# Reading a nanobody's interface with a fungal acetyltransferase

The surface this binder covers is a stretch of helix, rich in aromatic and other nonpolar side chains, with neighbouring loops. It belongs to a putative GNAT family acetyltransferase from Xylariaceae, and the binder is a 116-residue nanobody.

Target sequence: MREVPSPRLEDTEADVDGVWPDPADRAFMAGLWEDYVKPRSQAVRESQGEGVYVLELLAVHPGYQRLGAGAALVTWGTMAADELQVKAVVEGTPAGRRVYEKCGLRVEIEEMPFDLLQGFTDRAKPKLAFMTREPVP

Starting nanobody: QVQLQESGGGLVQAGGSLRLSCAASGNTFSIFNMGWYRQAPGKEREFVAGIFVDATSYADSVKGRFTISRDNAKNTVYLQMNSLKPEDTAVYYCAAFVGETGRDYWGQGTQVTVSS

In silico complex, binder last:
Amino acid sequence: MREVPSPRLEDTEADVDGVWPDPADRAFMAGLWEDYVKPRSQAVRESQGEGVYVLELLAVHPGYQRLGAGAALVTWGTMAADELQVKAVVEGTPAGRRVYEKCGLRVEIEEMPFDLLQGFTDRAKPKLAFMTREPVP
Amino acid sequence: QVQLQESGGGLVQAGGSLRLSCAASGNTFSIFNMGWYRQAPGKEREFVAGIFVDATSYADSVKGRFTISRDNAKNTVYLQMNSLKPEDTAVYYCAAFVGETGRDYWGQGTQVTVSS
Repeated sequence: MREVPSPRLEDTEADVDGVWPDPADRAFMAGLWEDYVKPRSQAVRESQGEGVYVLELLAVHPGYQRLGAGAALVTWGTMAADELQVKAVVEGTPAGRRVYEKCGLRVEIEEMPFDLLQGFTDRAKPKLAFMTREPVP
Repeated sequence: QVQLQESGGGLVQAGGSLRLSCAASGNTFSIFNMGWYRQAPGKEREFVAGIFVDATSYADSVKGRFTISRDNAKNTVYLQMNSLKPEDTAVYYCAAFVGETGRDYWGQGTQVTVSS
């Protein structure tokens, strides 16, 4: 279930959480998410209703990626994607990239763009590759 | 729903250190975008540090002294505060933005007091 905002976004009127000291900070957080999901959303659209399998667990667990357990988890995910006959996709950190490549994912976007964050030059943006794998018949 | 609980605040002398923790519970699969904010009496709440996936950002006033990190196994974000100054005295709040829902979550805050 997606929350549909009632207030107009450009109004920026305070809701119950309108304690943000700078509306730009909230806009930065929202922009991070909006840019982050663009490649996976495009992959979903290109799938024409079949969907994709997202390997989201490994994006936040670099320890698994280094202990061989990461490769086992990625392989479990790619086997699930093969069973469903959909692409597997991931937003890969530099630390996870080698594991994904060994498991058959390839880079489609070398560095995911964070374009909605114009004006936030002091803040770090993540360095993520968008990687995908076609299912095996 | 996400719930955030801060801990680790207290009284410390200038030059000292504290580590704040923010434990996230509830539906946390999309909780990649977390940060620390602070509010001193009579002042507006201000950004301190943030983390998105593995990218970290800091307010200029804390760069080099504060470090944000995350333990994904515990769904917990930390703020290591070193070389504390009286100007760091504030209530520190943990915040999360959950992109799937577009909702913000805030903890109740933990007091940090740095004495001369």

Nothing here is measured in a lab: every structure and every effect on binding is a computed prediction. Residues are numbered sequentially along each chain, not by an antibody scheme. All swaps are in the binder, and each design is compared with the working design, the best so far, which is initially the starting nanobody.

## CDR3 and CDR2 on the target's helix and loops

Problem: Imagine alanine in place of Gly99 and valine in place of Gly102. These CDR3 glycines hydrogen-bond through their backbones to target Trp33 and Arg26, respectively. How would predicted affinity compare?

Solution: It is far lower, and the working design stays. No reliable pose emerges. Glycine permits tight turns and close approaches, so added side chains may disturb the loop, though either swap could be responsible.

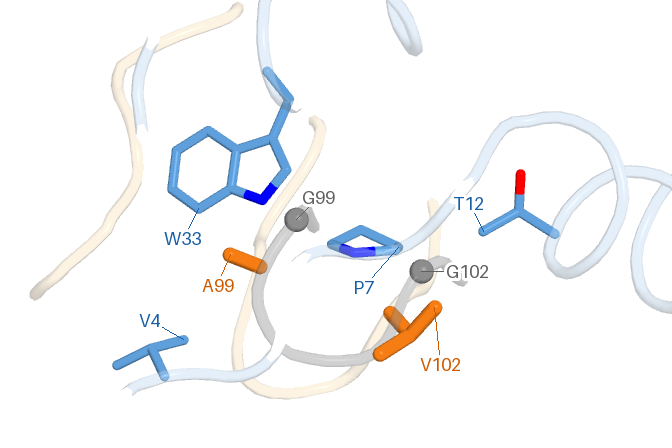
Alanine at 99 and valine at 102 are shown with target Val4, Pro7, Thr12 and Trp33, with old side chains gray, new ones orange and target residues blue. These views use one predicted model apiece and draw its polar contacts as dashes; a bond that most other predictions lack is treated as absent in the text.

Problem: Take tryptophan in place of both Phe52, which rests against target Leu32, Tyr36 and Pro126, and Phe97, which lies on target Arg26, Met29 and Ala30. Is this design predicted to bind worse?

Solution: Yes, worse. Binder Trp52 meets target Phe28, Met29 and Leu32 and hydrogen-bonds to the Ala124 backbone, while binder Trp97 meets target Trp20, Met29, Ala30 and Trp33. The larger rings seem to displace the binder, which loses hydrogen bonds to target Met29 and Arg26.

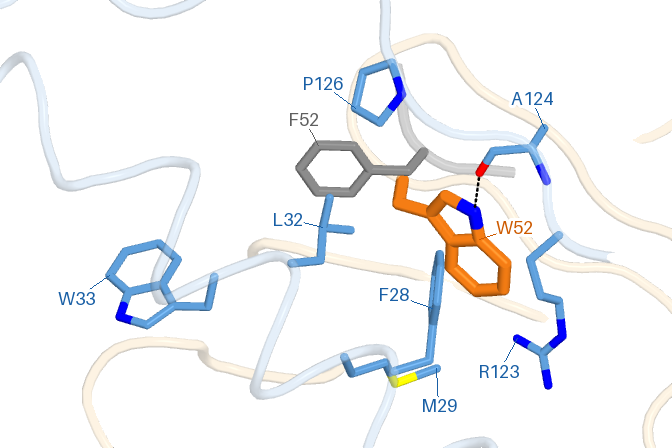
Tryptophan at 52 is shown with target Phe28, Met29, Leu32 and Ala124.

Problem: Consider phenylalanine in place of Ala55, which nestles against target Ala124, Lys125 and Pro126, and isoleucine in place of Phe97, on the target's helix. Is stronger binding expected?

Solution: No, predicted binding is much weaker. Binder Ile97 keeps the old partners and adds target Trp20, but binder Phe55 moves along to target Pro126, Lys127 and Leu128. Contacts with target Pro21 and Arg123 vanish, perhaps because a ring at 55 pushes the binder aside.

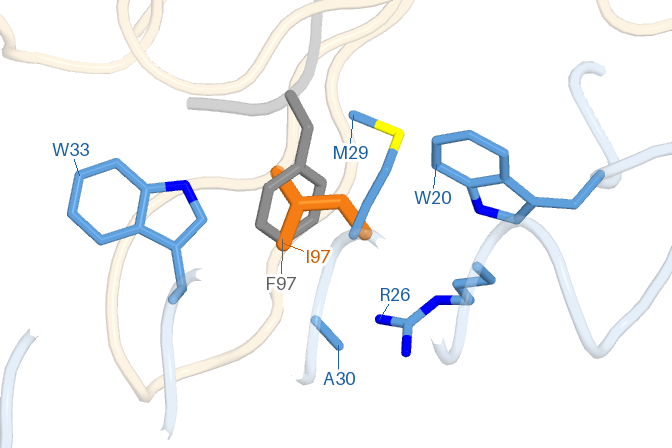
Isoleucine at 97 is shown with target Trp20, Arg26, Met29 and Ala30.

Problem: A design has tryptophan in place of Asp54, which only grazes target Thr93, Pro94 and Pro126, and lysine in place of Arg103, which has no lasting contact. Is it predicted to bind more tightly than the working design?

Solution: No, far less tightly, and its placement is uncertain. Lysine preserves the charge, so the bulky tryptophan is the likelier cause: a light contact need not mean spare room.

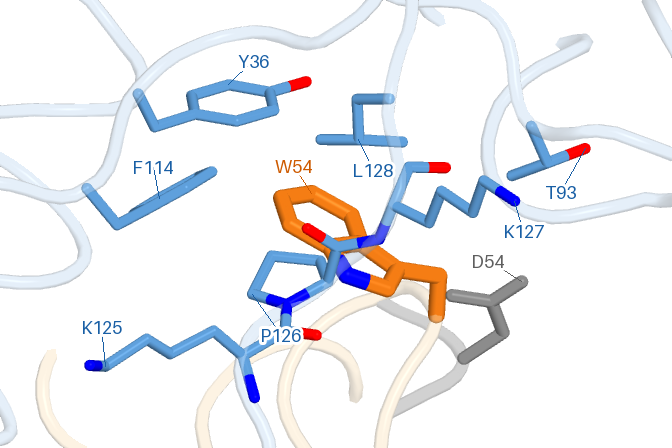
Tryptophan at 54, laid onto the earlier pose, is shown with target Thr93, Pro126 and Leu128.

Problem: Say we put leucine in place of Phe52, which touches target Leu32, Tyr36 and Pro126, and tyrosine in place of Gly99, whose backbone bonds to target Trp33. Predicted gain, loss or no real change?

Solution: A large loss, with no dependable model of the complex. Leucine gives up a flat aromatic face and tyrosine may crowd CDR3, but their effects cannot be separated.

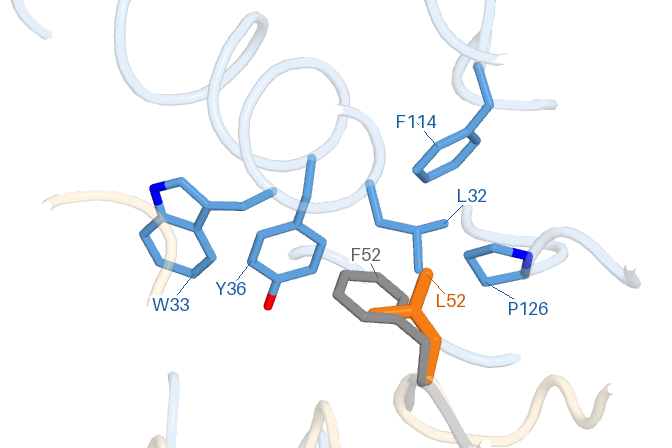
Leucine at 52, laid onto the earlier pose, is shown with target Leu32, Trp33, Tyr36 and Pro126.

Problem: Suppose tyrosine goes in place of Phe97, over target Arg26, Met29 and Ala30, and serine in place of Gly99, beside target Trp33. Would the pair be worth keeping for predicted binding?

Solution: No, it declines steeply, and no convincing pose is found. Both swaps add a hydroxyl, which is costly to bury without a partner. Alternatively, position 99 may simply have little room.

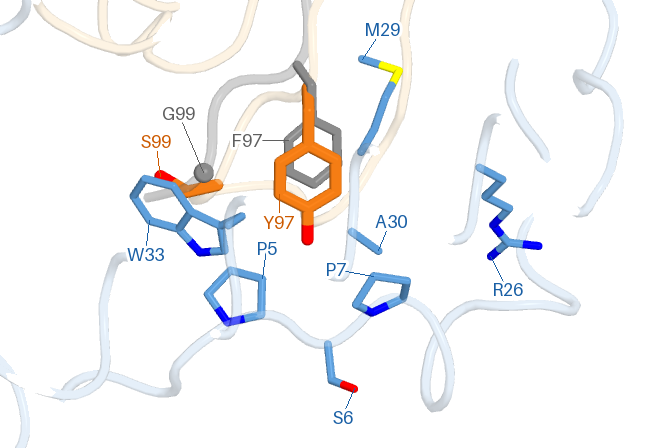
Tyrosine at 97 and serine at 99 are shown with target Arg26, Met29, Ala30 and Trp33.

Problem: Imagine proline in place of Ala55, against target Ala124 to Pro126, and histidine in place of Thr101, which has no regular partner. How would predicted affinity compare?

Solution: It is far lower, and the binder has no well-defined position. Proline restricts the backbone and could distort the CDR2 turn, though histidine may contribute too.

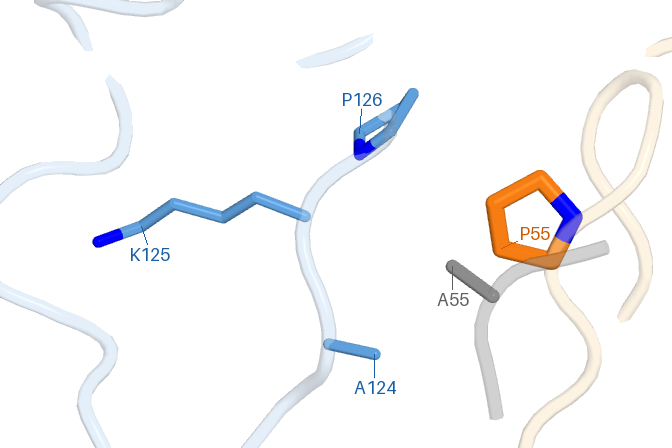
Proline at 55 is shown with target Ala124, Lys125 and Pro126.

## Around the target's Met29

Problem: Take serine in place of Asn33, which touches target Met29 and hydrogen-bonds to its backbone, and threonine in place of Arg103, which makes no steady contact. Is this design predicted to bind worse?

Solution: Yes, worse. Binder Ser33 merely brushes target Met29, and Thr103 finds no partner. The pose shifts, and CDR2 loses packing on target Arg123 to Lys125. Serine probably gives up the hydrogen bond without offering anything in return.

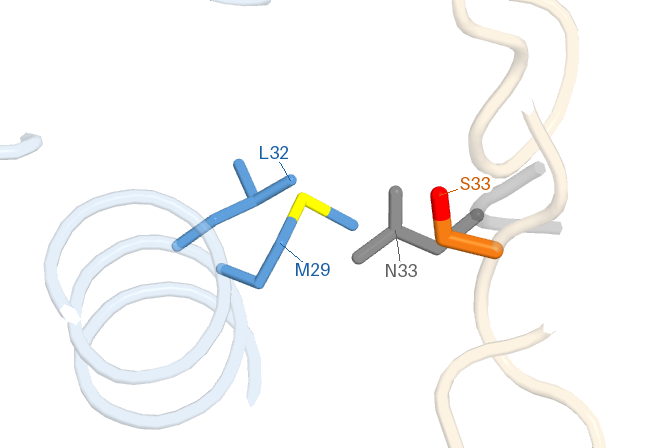
Serine at 33 is shown with target Met29 and Leu32.

Problem: Consider proline in place of Asn33, the partner of target Met29, and serine in place of the unengaged Arg103. Is stronger binding expected?

Solution: Yes, predicted binding improves, and both swaps enter the working design. Binder Pro33 lies against target Met29, Leu32 and Trp33, while Ser103 has no stable contact. The shifted pose loses framework contacts with target Pro21 and Arg123. A rigid, nonpolar ring plausibly suits this greasy patch well enough to outweigh the lost hydrogen bond, although proline is not tested alone.

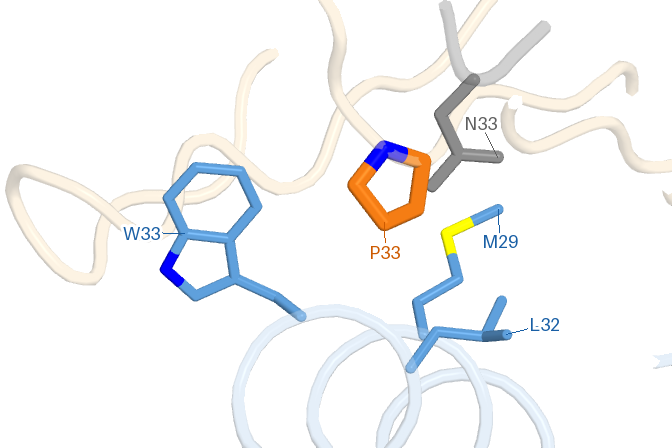
Proline at 33 is shown with target Met29, Leu32 and Trp33.

Problem: A design has leucine in place of Val53, now against target Leu57, Pro126 and Leu128, and valine in place of Phe97, now against target Arg26, Met29, Ala30 and Trp33. Is it predicted to bind more tightly than the working design?

Solution: No, far less tightly, with no trustworthy pose. Both positions stay hydrophobic, which suggests that shape matters: valine covers less helix than a ring, and leucine may overfill its site.

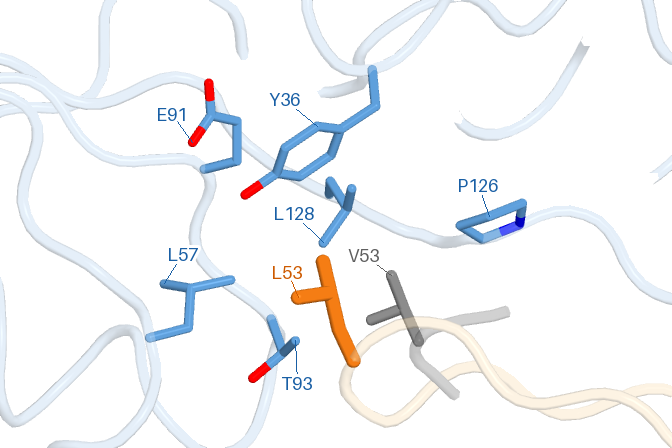
Leucine at 53 is shown with target Tyr36, Leu57, Pro126 and Leu128.

Problem: Say we put valine in place of Met34 and threonine in place of Gly35, both in only faint contact with target Met29. Predicted gain, loss or no real change?

Solution: A loss. The new residues touch target Met29 just as lightly, so their contacts do not explain it. The pose moves and binder Phe97 leaves target Arg26, hinting at an indirect effect.

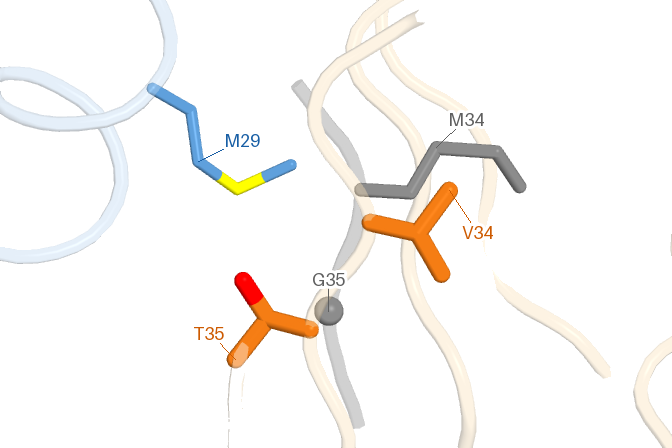
Valine at 34 and threonine at 35 are shown with target Met29.

## From the target's Arg26 across to Leu128

Problem: Suppose aspartate goes in place of Phe97, spanning target Arg26, Met29, Ala30 and Trp33, and tyrosine in place of Gly102, which now skims target Arg26. Would the pair be worth keeping for predicted binding?

Solution: No, it falls sharply, and the complex cannot be modelled with confidence. Despite the nearby arginine, aspartate would put a charge on a largely nonpolar patch, and tyrosine may be too bulky.

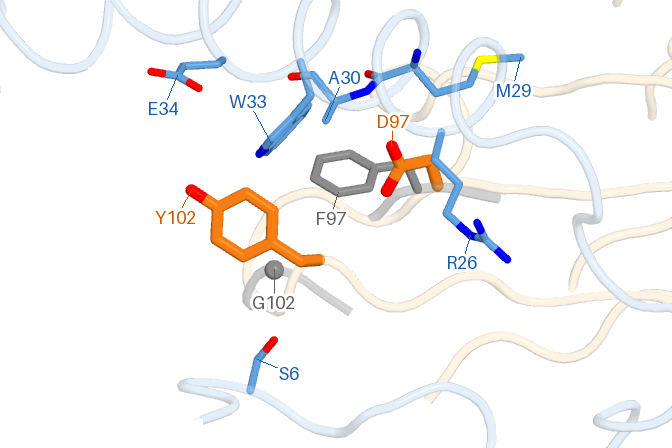
Aspartate at 97 and tyrosine at 102 are shown with target Arg26, Met29, Ala30 and Trp33.

Problem: Imagine asparagine in place of Phe52, against target Leu32, Tyr36 and Pro126, and threonine in place of Val53, against target Leu57, Pro126 and Leu128. How would predicted affinity compare?

Solution: It is far lower, and no clear pose appears. Both swaps bring polar groups into hydrophobic surroundings, where they probably cannot repay the cost of shedding water.

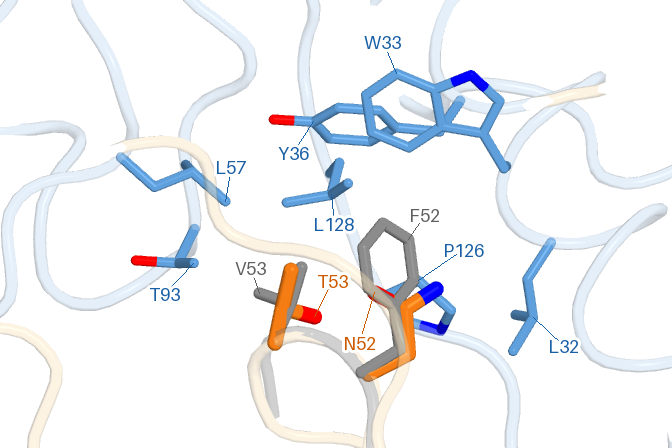
Asparagine at 52 and threonine at 53, laid onto the earlier pose, are shown with target Leu32, Tyr36, Leu57, Pro126 and Leu128.

Problem: Take tryptophan in place of Ala55, against target Ala124 to Pro126, and valine in place of Glu100, which lies on target Trp33. Is this design predicted to bind worse?

Solution: Yes, worse. The binder adopts a different pose, with its Trp55 on target Phe28 and Arg123 and its Val100 on target Trp33, Tyr36 and Val37. As with phenylalanine, a large ring at 55 may not fit where alanine sits.

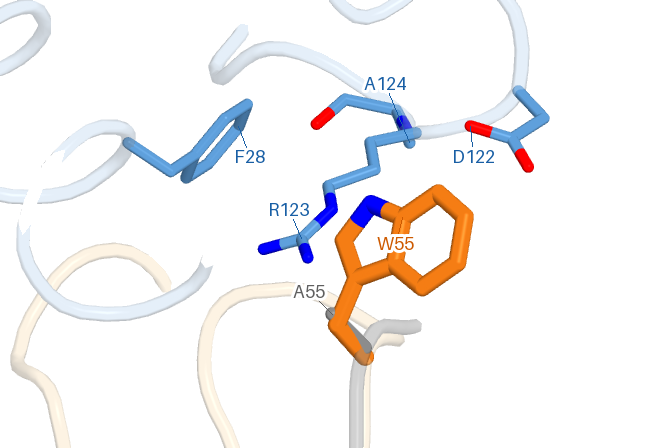
Tryptophan at 55 is shown with target Phe28 and Arg123, with the old binder laid onto the new pose.

Problem: Consider arginine in place of Thr56, which grazes target Ala124, and asparagine in place of Gly102, which grazes target Arg26. Is stronger binding expected?

Solution: Yes, predicted binding improves, and both swaps join the working design. Binder Asn102 hydrogen-bonds to target Arg26 through backbone and side chain, while Arg56 still hardly touches target Ala124. As the pose shifts, binder Phe47 regains target Arg123 and binder Asp54 bonds to the target's Lys127 backbone. An amide is a good acceptor for arginine, making asparagine the likelier contributor, though neither swap is isolated.

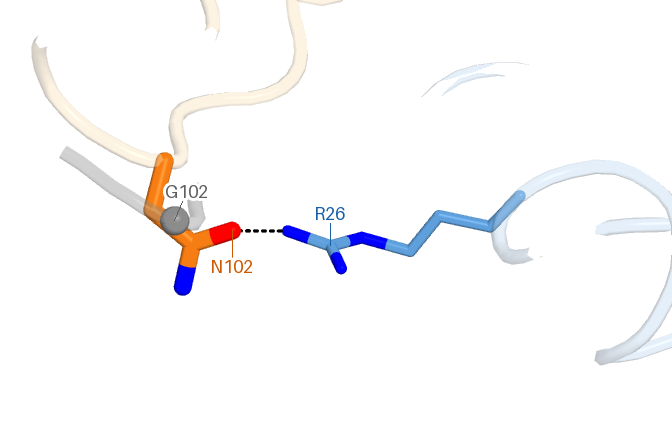
Asparagine at 102 is shown with target Arg26.

Problem: A design has leucine in place of Val53, now resting on target Leu128, and lysine in place of Asn102, bonded to target Arg26. Is it predicted to bind more tightly than the working design?

Solution: No, far less tightly, and the pose is unresolved. Lysine removes an acceptor and brings positive charge near arginine. Leucine at 53 also appears in an earlier losing design, so either may be at fault.

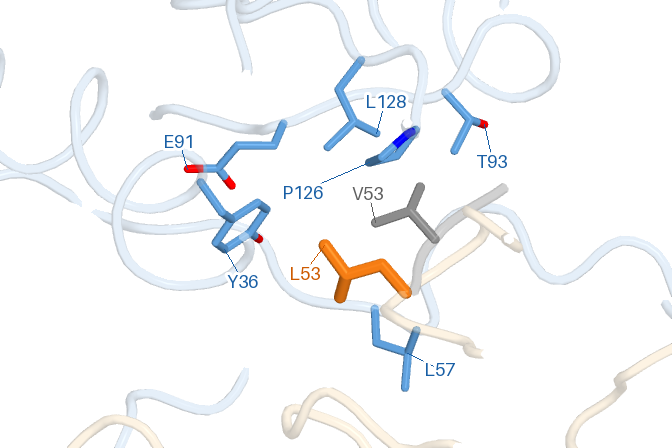
Leucine at 53 is shown with target Tyr36, Leu57, Pro126 and Leu128.

Problem: Say we put serine in place of Phe29, which leans on target Leu57, and proline in place of Gly99, now only just touching target Trp33. Predicted gain, loss or no real change?

Solution: A loss. Binder Pro99 packs against target Trp33, but Ser29 makes no lasting contact. In the shifted pose, binder Glu100 leaves target Trp33 and the side chain of binder Asn102 loses target Arg26. Lost hydrophobic packing and a reshaped CDR3 could both contribute.

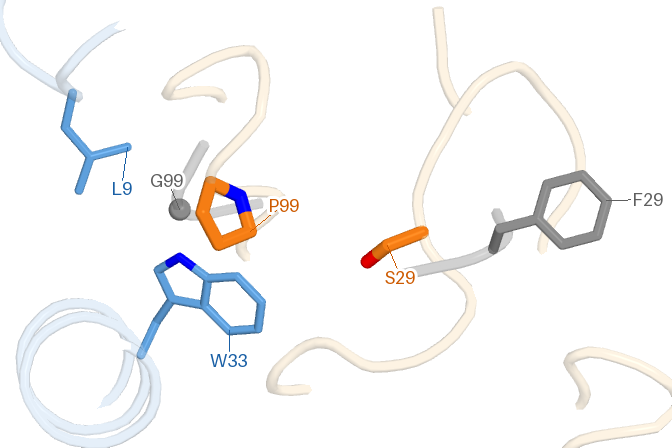
Serine at 29 and proline at 99 are shown with target Leu9 and Trp33, with the old binder laid onto the new pose.

## The whole interface

The best design overall carries Pro33, Arg56, Asn102 and Ser103. It is predicted to bind far better than the starting nanobody, and its interface is modelled with confidence.

Final nanobody: QVQLQESGGGLVQAGGSLRLSCAASGNTFSIFPMGWYRQAPGKEREFVAGIFVDARSYADSVKGRFTISRDNAKNTVYLQMNSLKPEDTAVYYCAAFVGETNSDYWGQGTQVTVSS

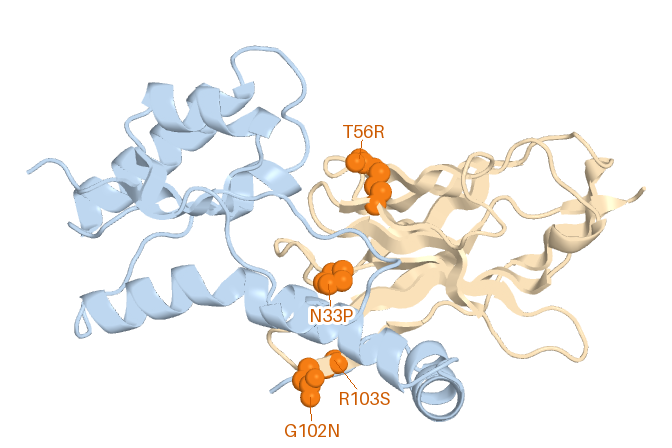
The final complex is shown with the target pale blue, the binder pale orange and side chains that differ from the start as orange spheres.

Because swaps come in pairs, preferences at single positions remain inferences. On the target's helix from Met29 to Tyr36, the predictions favor closely fitted nonpolar groups: proline at binder position 33 and phenylalanine at 52 and 97. Designs with larger, smaller or more polar replacements for those phenylalanines all fare worse. Binder Phe29 and Val53 extend the hydrophobic contact to target Leu57 and Leu128.

At target Arg26, the predictions favor a compact hydrogen-bond acceptor, binder Asn102, beside the salt bridge from binder Asp104. That aspartate and binder Tyr37 and Trp106 also cover target Trp20, though none of them is varied. Along the target's loop from Arg123 to Lys127, the favored arrangement keeps a small alanine at binder position 55, with binder Asp54 and Ser57 bonding to the target's backbone.

The predictions argue against bulky rings at binder positions 54 and 55, any departure tried from Gly99, valine, tyrosine or lysine at 102, and polar groups on the hydrophobic patch.